User: I'm looking at a surface patch of the polymer-forming cytoskeletal protein from Archaeoglobales, built from neighboring loops that mix greasy side chains, exposed glycines and several arginines. A nanobody covers it. Here are the chains.
Target: MFMVDRERSVAIVRNGGVVTRHLRFDGKILAGLRVIFWGNIEAKDVYLGKGCVVMGRITCDRAVIGACTRFNEIFADEVLIQGRCLGRYVKARNVHIAEGCVIGEVEADEKIVIDGNSKLGKLNAKKILASSEGGGGET
Starting nanobody: QVQLQESGGGLVQPGGSLRLSCAASGSIFRPYMMGWYRQAPGKQREPVAISPDEDRTAYAEPVKGRFTISRDNAQNKVYLQMNSLKPEDTAVYYCWLWSVSLTPISWGQGTQVTVSS

Structure prediction before any mutation:
């Protein structure tokens, strides 16, 4: 279920885990595949595997959101959102969004980078960089 | 806008069963999640069961093995079958729906479940 390596400041949630309480950890949280978080996550770094669900708020310095993850709100400094994620709100300094995502609102103090096609409701940043797929003839 | 209508609450003796229903209507966007929270008097709202998609369910530890969540996607309904009820299950049970696309979590008005000792 939940394993802690105090020397490396890492907490691990195994594949298919269900966390029904708020998590606060002064370090890195590594979640495996298809983990469900019912509450908030507060940490320095949050790494989620594929297919996770986060119903609460993620607050951290760096978030890496695995593909096909459903999230509510993310507040961070740096956010990387892998493909086909669904979420309501992201606020960070820099945000990177891969293809196939559906996100209600994204606010970045500096930059939003968008790779591929996503459905993004509202975007706010100093710089927004968007590209299509690299295939050269599709879309 | 999503509207949620709960039903099925009531008074039951310990060891009894109840089946809660929640019907969702309005502007519902797929994919969506549905589930149940409960709140006992003077306590914080706590999770009970979640159906994050058609294939998965998850339960809070106090209800695991006794409660079963199910959903009818054609009618946008979610159910909570509650067996082996205990006095500590007494609470207002809230249905919720979350379309992760663009909207906040929607909540029902709640249905009272009372398990008398």
């Amino acid at each position: 279920m939940f394993m802690v390596d105090r020397e490396r400041s890492v907490a691990i949630v195994r594949n298919g885990g269900v966390v029904t309480r708020h998590l606060r950890f002064d370090g890195k949280i590594l979640a495996g595949l298809r983990v469900i978080f019912w509450g908030n996550i507060e940490a320095k770094d949050v790494y989620l595997g594929k297919g996770c669900v986060v119903m609460g708020r993620i607050t951290c310095d760096r978030a890496v959101i695995g593909a096909c993850t459903r999230f509510n709100e993310i507040f961070a400094d740096e956010v990387l959102i892998q493909g086909r994620c669904l979420g309501r709100y992201v606020k960070a300094r820099n945000v990177h969004i891969a293809e196939g995502c559906v996100i209600g609102e994204v606010e970045a103090d500096e930059k939003i980078v968008i790779d591929g096609n996503s459905k993004l409701g509202k975007l706010n940043a100093k710089k927004i960089l968007a590209s299509s797929e690299g295939g050269g003839g599709e879309t | 806008q999503v509207q949620l209508q709960e039903s099925g609450g009531g008074l039951v003796q310990p060891g009894g069963s109840l089946r809660l229903s929640c019907a969702a209507s309005g502007s519902i966007f797929r994919p969506y999640m549905m589930g149940w929270y409960r709140q006992a008097p003077g306590k914080q709202r706590e999770p009970v069961a979640i159906s994050p998609d058609e294939d998965r369910t998850a339960y809070a530890e106090p209800v695991k093995g006794r409660f079963t969540i199910s959903r009818d996607n054609a009618q946008n309904k979610v159910y909570l079958q509650m067996n082996s009820l205990k006095p500590e299950d007494t609470a207002v049970y809230y249905c919720w729906l979350w379309s992760v696309s663009l909207t906040p979590i929607s909540w029902g008005q709640g249905t009272q479940v009372t398990v008398s000792s």
What does the binder touch, and how solid is this picture?

Expert: Everything here, poses and outcomes alike, is computed: nobody has made or tested any of these binders, so each binding effect is a prediction. Numbering simply runs along each chain, not by an antibody scheme.

In the starting model, CDR1 places P31 against target L86 and M33 against target V53 and R70. From the framework, P47 rests on target W38. In CDR2, I50 sits against W38 and M55, the R56 side chain hydrogen-bonds to the backbone of G51, and A58 meets V18. CDR3 supplies W96 on M55, W98 across M55, F71 and N72, V100 on L86, and L102 on G104.

User: Trial 1 is P52→Y, in CDR2. Should I prioritize it when choosing which binders to make?

Expert: No, deprioritize it; predicted binding falls, and the starting sequence remains the working design. P52 only grazes target I36 and V53, while the model finds no dependable placement for Y52. Tyrosine is much larger than proline, so a likely reason is that this spot has little room for it.

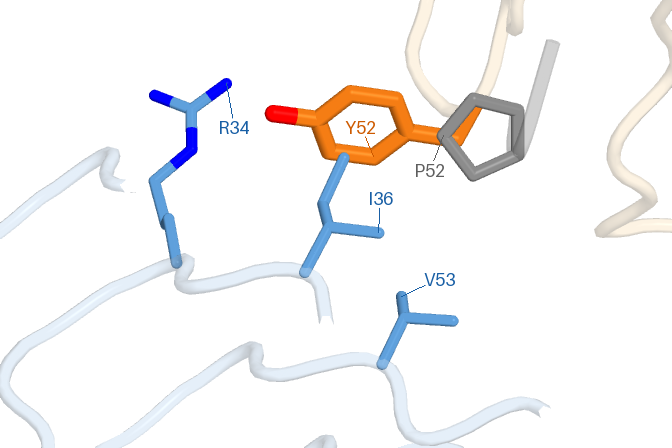
Close-up of P52→Y near target R34, I36 and V53, with the old side chain gray, the new one orange and the target blue. Dashes in these pictures mark polar contacts in a single prediction; only those that persist from model to model count as bonds in the text.

User: Trial 2 is V100→A, in CDR3. Compare that variant with the working design: which is predicted to bind more tightly?

Expert: Neither; they look equivalent in the predictions, so V100 stays. The valine rests on target L86, whereas the smaller alanine just brushes R70, L86 and V102. The lost greasy surface is small, which may be why so little changes.

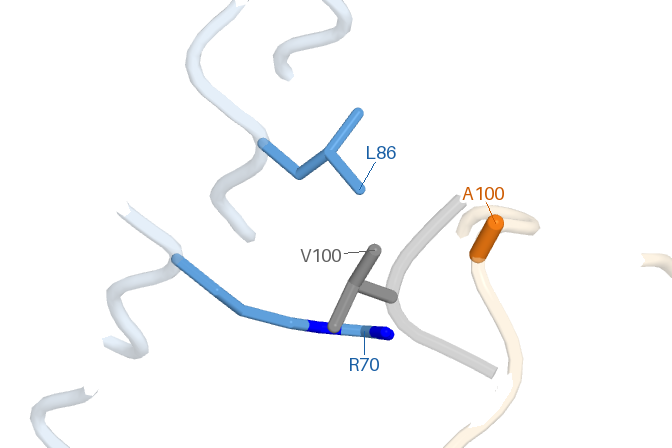
Close-up of V100→A near target R70 and L86, with the old binder laid onto the new pose.

User: Trial 3 is Y59→M, at the far end of CDR2. Say we engineered it into the binder. Gain, loss, or no real change?

Expert: No real change is predicted, and the working design keeps Y59. The tyrosine has only a glancing contact with target W38, and M59 has no lasting contact at all. With so little at stake, a neutral result is unsurprising.

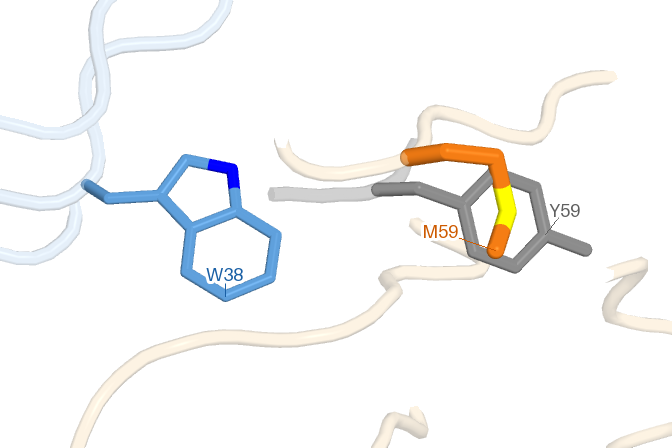
Close-up of Y59→M near target W38.

User: Trial 4 makes two substitutions late in CDR3, T103→K and P104→G. Would the pair tighten or loosen the grip on the target?

Expert: Tighten it, according to the prediction, so both substitutions enter the working design. T103 and P104 each skim target R88. Afterward the backbone of K103 hydrogen-bonds to R88, while G104 still only skims it. Yet W98 gives up its contacts with M55, F71 and N72, so the contacts don't fully explain the improvement. The two changes arrive together, and neither can claim it alone.

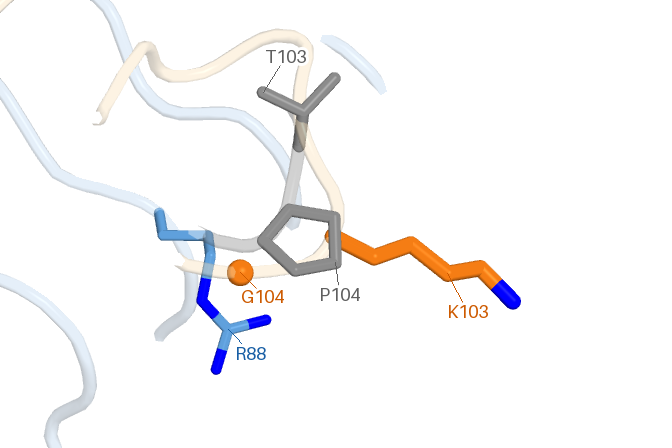
Close-up of T103→K and P104→G near target R88, with the old binder laid onto the new pose.

User: Trial 5 is P31→I, in CDR1, on that updated design. Should I prioritize it?

Expert: No particular reason to; predicted binding is unchanged, and P31 stays. The proline's contact with target L86 disappears, and I31 finds no stable partner. Its neighbors shift, though: Y32 now rests on L86 and hydrogen-bonds to R70 through its backbone, and M33 reaches M55. Those gains may offset the loss.

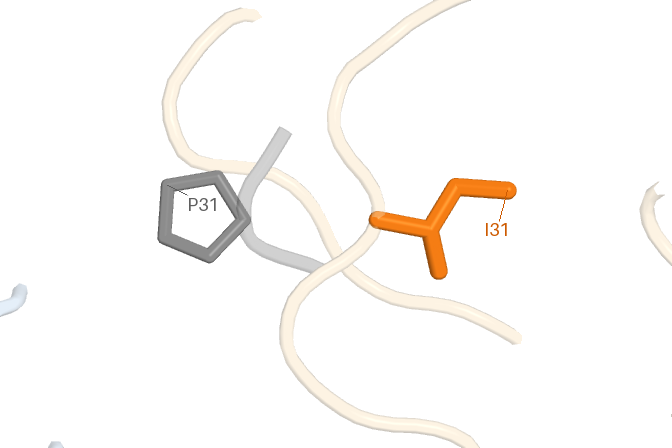
Close-up of P31→I, with the old binder laid onto the new pose and no target residue close enough to be drawn.

User: Trial 6 combines R56→H and Y59→F, both in CDR2. Compare the double variant with the working design: which should bind more tightly?

Expert: The working design, by a wide predicted margin; neither substitution is kept. R56's side chain hydrogen-bonds to the backbone of target G51, despite sitting near the like-charged R70, and Y59 brushes V18 and W38. With both changed, neither new residue has a dependable placement. Histidine is shorter than arginine and may not replace its reach, but the pair doesn't separate the two effects.

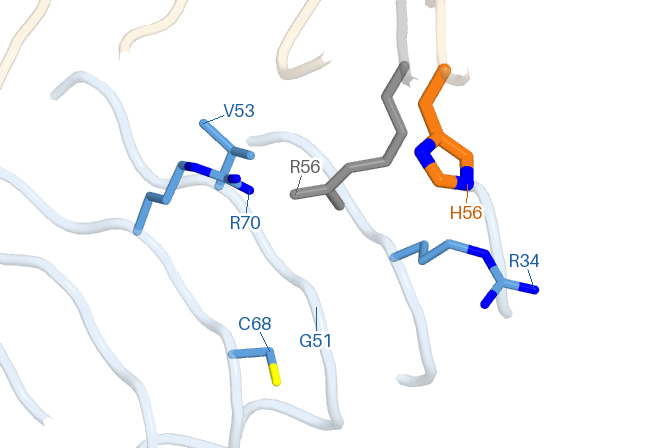
Close-up of R56→H near target R34, G51, V53, C68 and R70.

User: Trial 7 pairs Y59→M with W98→Q, the latter in the middle of CDR3. Say we engineered both. Gain, loss, or no real change?

Expert: Loss, in the prediction, and the working design is unchanged. W98 lies against target L86, G87 and R88; Q98 merely touches R88. M59 grazes T20 and W38, and A58 picks up a contact with W38. Glutamine is polar and lacks tryptophan's broad aromatic face, so W98→Q is the likelier culprit, especially as Y59→M alone looked neutral in the starting design. It wasn't tried alone in this one, so some doubt remains.

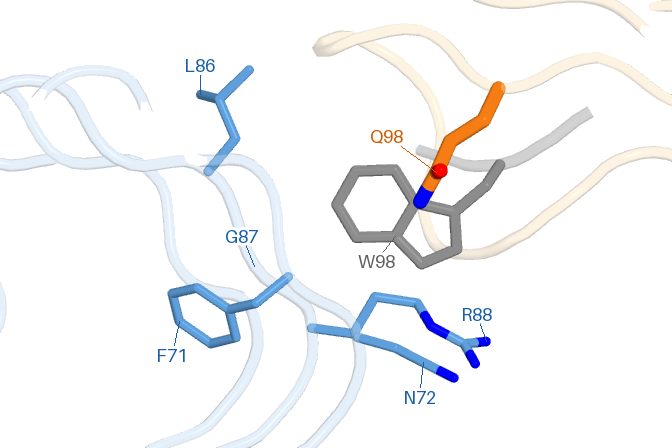
Close-up of W98→Q near target F71, N72, L86, G87 and R88.

User: Trial 8 pairs A58→I with Y59→M, side by side in CDR2. Would they tighten or loosen the grip?

Expert: Loosen it, and by a lot, in the prediction; both are dropped. A58 lightly touches target V18, I36 and W38, and Y59 touches V18 and W38. Neither I58 nor M59 gets a reliable placement. Isoleucine is bulkier than alanine, so crowding at position 58 is a reasonable suspicion, though the pair leaves it unproven.

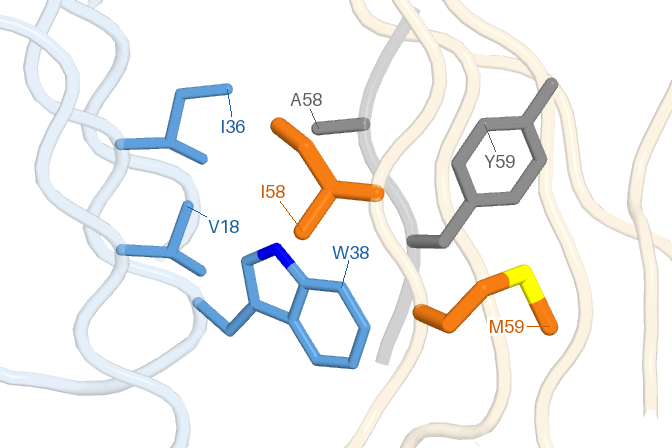
Close-up of A58→I and Y59→M near target V18, I36 and W38.

User: Trial 9 returns to CDR2 with P52→V. Should I prioritize it?

Expert: Yes, prioritize it; predicted binding rises, and V52 joins the working design. The residue's own contacts hold steady: both proline and valine sit on target V53 and hydrogen-bond to R70 through the backbone. The differences lie around it. P47 gains T20, R56 adds a hydrogen bond to the backbone of R34, and W98 reaches R70, while I50 loses M55. Valine is about proline's size, so it plausibly fits the same space.

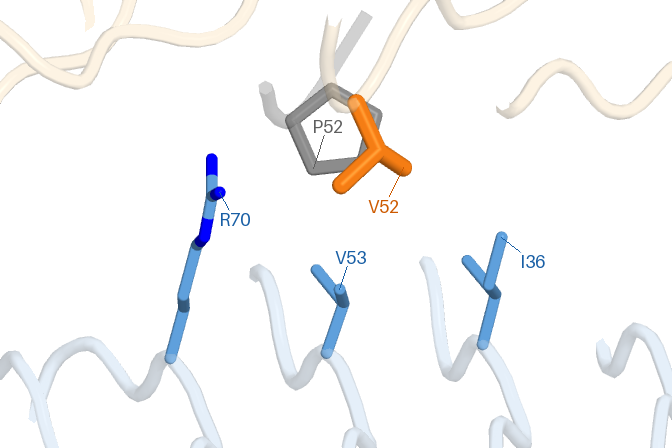
Close-up of P52→V near target I36, V53 and R70.

User: Trial 10 takes the same position one step larger, V52→L. Compare it with the working design: which is predicted to bind more tightly?

Expert: The working design, by a large margin, so V52 stays. L52 loses both the contact with target V53 and the backbone hydrogen bond to R70, keeping only a light touch on R70. W98 also leaves L86. Together with the tyrosine result, this suggests that position 52 tolerates little extra bulk.

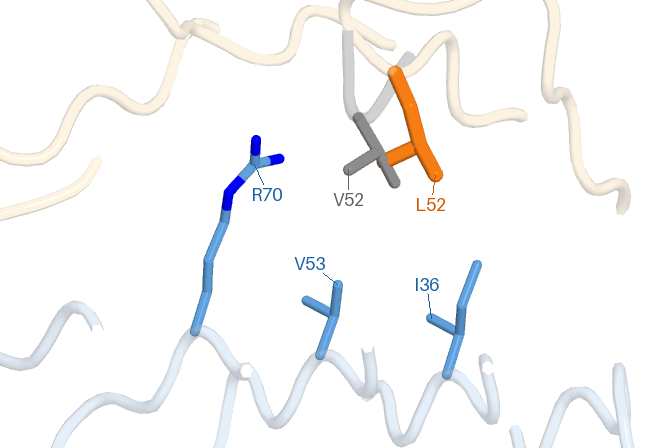
Close-up of V52→L near target I36, V53 and R70.

User: Trial 11 is I105→E, near the end of CDR3. Say we engineered it into the binder. Gain, loss, or no real change?

Expert: Loss, by prediction; I105 stays. The isoleucine rests on target M55, but E105 has no stable partner. Elsewhere, A58 gains V18, while M33 loses R70, P47 loses T20, and the salt bridge between binder D53 and target R70 goes. A likely reason is that a charged side chain suits a place beside greasy M55 poorly.

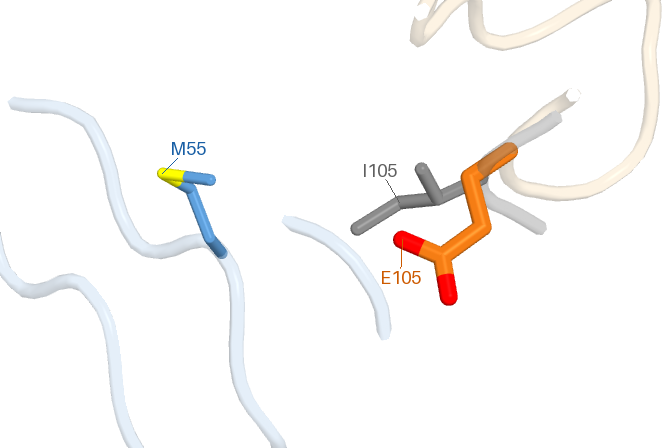
Close-up of I105→E near target M55.

User: Trial 12 is D53→T, in CDR2, which would remove that salt bridge's acid. Would it tighten or loosen the grip?

Expert: Tighten it, the prediction says, and T53 enters the working design. D53 pairs its negative charge with target R70, whereas T53 only brushes that arginine. W98 regains M55, but that alone hardly accounts for the improvement, and the contacts leave it largely unexplained. The salt bridge is evidently not essential in the model.

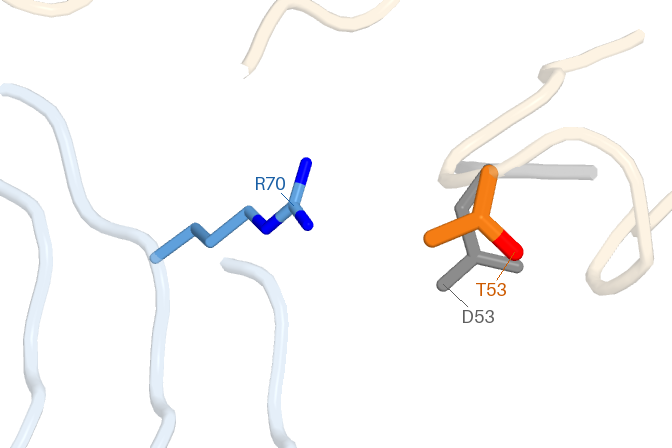
Close-up of D53→T near target R70.

User: Trial 13 is I105→T, polar this time but uncharged. Should I prioritize it?

Expert: No particular reason to; predicted binding is unchanged, and I105 remains. T105 swaps the contact with target M55 for a light touch on R88. The backbones of S99 and G104 gain hydrogen bonds to R88, while V52 loses its packing against R70. Since this neutral residue is tolerated where glutamate was not, charge looks like the more likely problem there than the lost M55 contact.

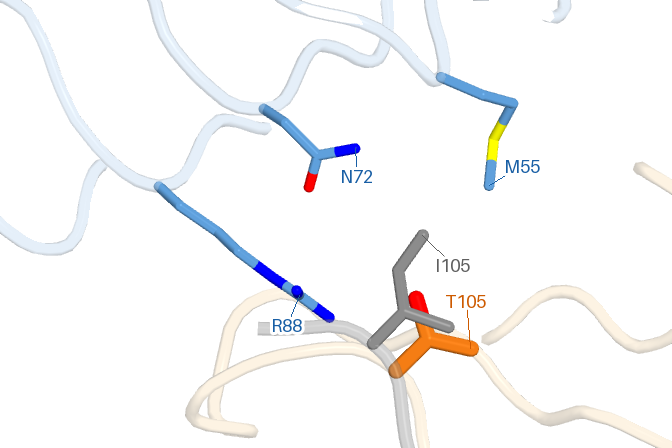
Close-up of I105→T near target M55, N72 and R88.

User: Trial 14 joins V100→F and L102→M, both in CDR3. Compare the variant with the working design: which should bind more tightly?

Expert: The working design, by far, in the prediction; neither substitution is kept. V100 sits on target G87 and V102, and L102's backbone hydrogen-bonds to R88. F100 moves to R70 and L86, M102 just grazes R88, and W98 trades R70 for N72. Phenylalanine's larger ring may disturb the loop's fit, but the two changes can't be told apart.

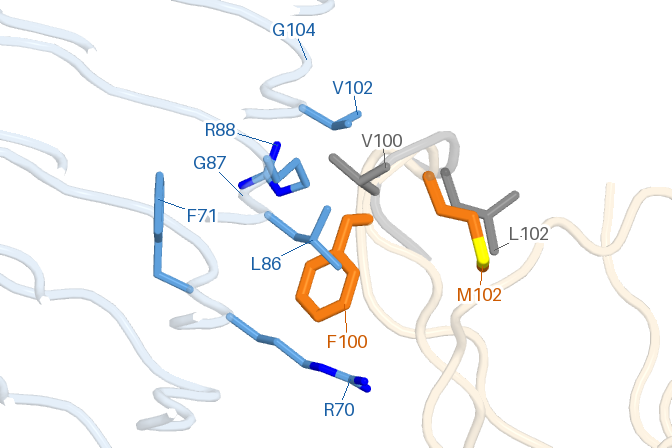
Close-up of V100→F and L102→M near target R70, F71, L86, G87, R88, V102 and G104.

User: Trial 15 is R56→D, in CDR2. Say we engineered it. Gain, loss, or no real change?

Expert: Loss, and a large one in the prediction; R56 stays. Its side chain rests on target R34 and hydrogen-bonds to the backbone of R34 and G51, even with R34's like charge nearby. D56 has no lasting contact. Although V100 gains L86, W98 loses M55. Aspartate's charge should suit R34 better, so the short side chain's lost hydrogen bonds seem to matter more.

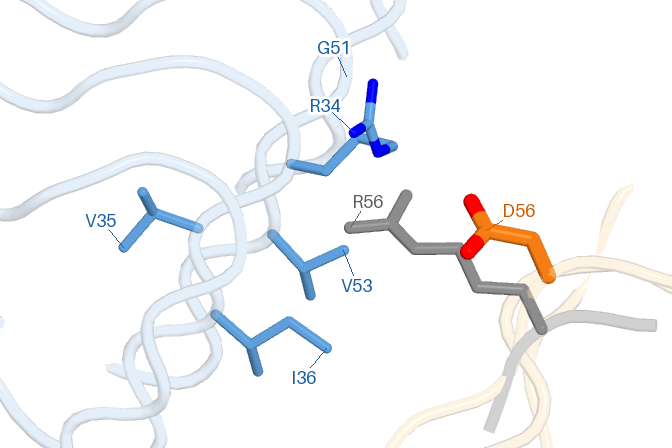
Close-up of R56→D near target R34, V35, I36, G51 and V53.

User: Trial 16 is I105→L, back in CDR3. Would it tighten or loosen the grip?

Expert: Neither, likely; the prediction shows no real difference, and I105 stays. Leucine keeps the contact with target M55, as expected from a side chain of the same size and greasiness. S99's backbone gains a hydrogen bond to R88, and W98 loses M55.

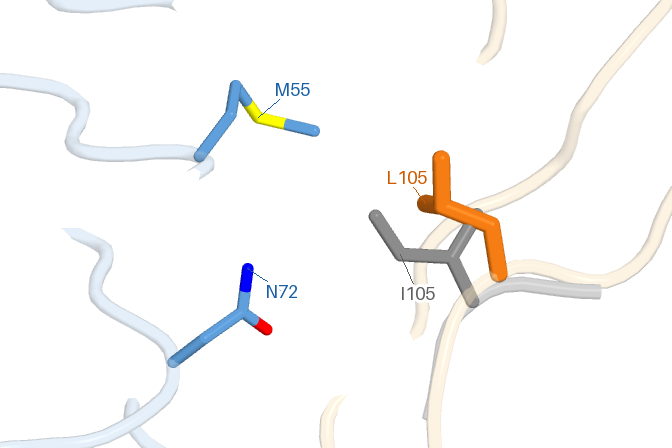
Close-up of I105→L near target M55 and N72.

User: Trial 17 is R56→W, trading the arginine for a large aromatic. Should I prioritize it?

Expert: No, deprioritize it; predicted binding falls sharply, and R56 is retained. W56 does lie against target R34, I36 and V53, so it isn't short of contact. What disappears is the pair of side-chain hydrogen bonds to the backbone of R34 and G51. Greasy contact apparently can't stand in for them.

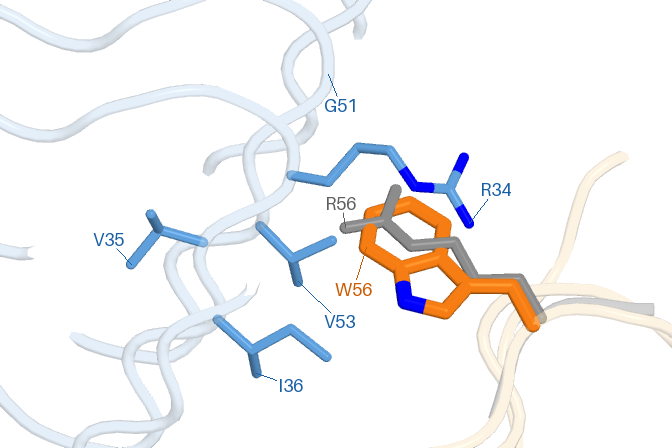
Close-up of R56→W near target R34, V35, I36, G51 and V53.

User: Trial 18 combines A58→S in CDR2 with S99→Y in CDR3. Compare it with the working design: which is predicted to bind more tightly?

Expert: The working design, by a large margin, so neither substitution is taken. S58 still brushes target V18 and W38 but no longer I36, and Y99 skims L86 where S99 skimmed R88. W98 gains F71, but P31 loses L86, P47 loses T20, and V100 loses G87. The damage is spread out, and the pair doesn't show which change causes it.

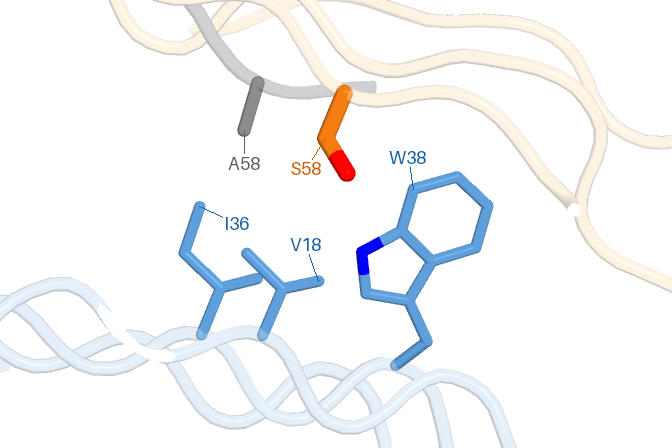
Close-up of A58→S near target V18, I36 and W38.

User: Which design stands at the end?

Expert: The one carrying P52→V, D53→T, T103→K and P104→G, predicted to bind far better than the start, with a confidently modelled interface.
Final nanobody: QVQLQESGGGLVQPGGSLRLSCAASGSIFRPYMMGWYRQAPGKQREPVAISVTEDRTAYAEPVKGRFTISRDNAQNKVYLQMNSLKPEDTAVYYCWLWSVSLKGISWGQGTQVTVSS

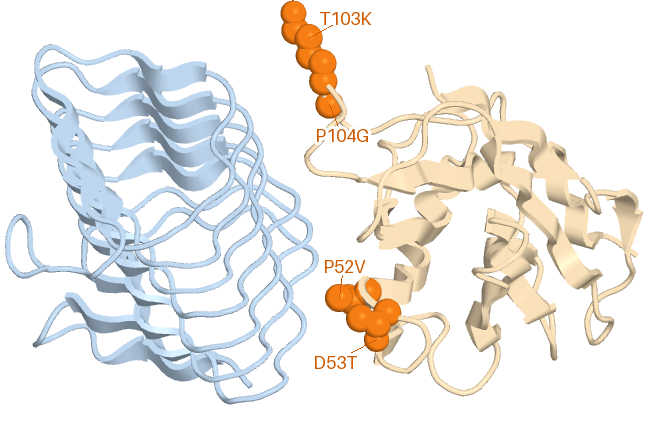
The whole final complex, with the target pale blue, the binder pale orange and the side chains that differ from the start as orange spheres.

User: So what does this target want from a binder?

Expert: The predictions favor a long, hydrogen-bonding side chain at position 56. Arginine there holds the target backbone at R34 and G51, and aspartate and tryptophan each cost a great deal; histidine did too, though alongside Y59→F.

Position 52 favors compact valine over proline, and both over anything bulkier. At 53, threonine is preferred to aspartate, so a salt bridge to target R70 isn't worth insisting on. Position 105, facing M55, accepts isoleucine, leucine or threonine, but a negative charge there is best avoided.

In CDR3, a broad aromatic at 98 looks valuable, spanning M55, R70 and L86 and hydrogen-bonding to N72 in the final model, though its replacement was tested only alongside Y59→M. K103 and G104 are favored as a pair. Position 100 tolerated alanine in the starting design, while phenylalanine failed together with L102→M, so small and greasy is the cautious choice. Small A58 is also worth keeping, since both pairs that changed it did badly. Positions 31 and 59 seem more forgiving: each accepted a single substitution without real change.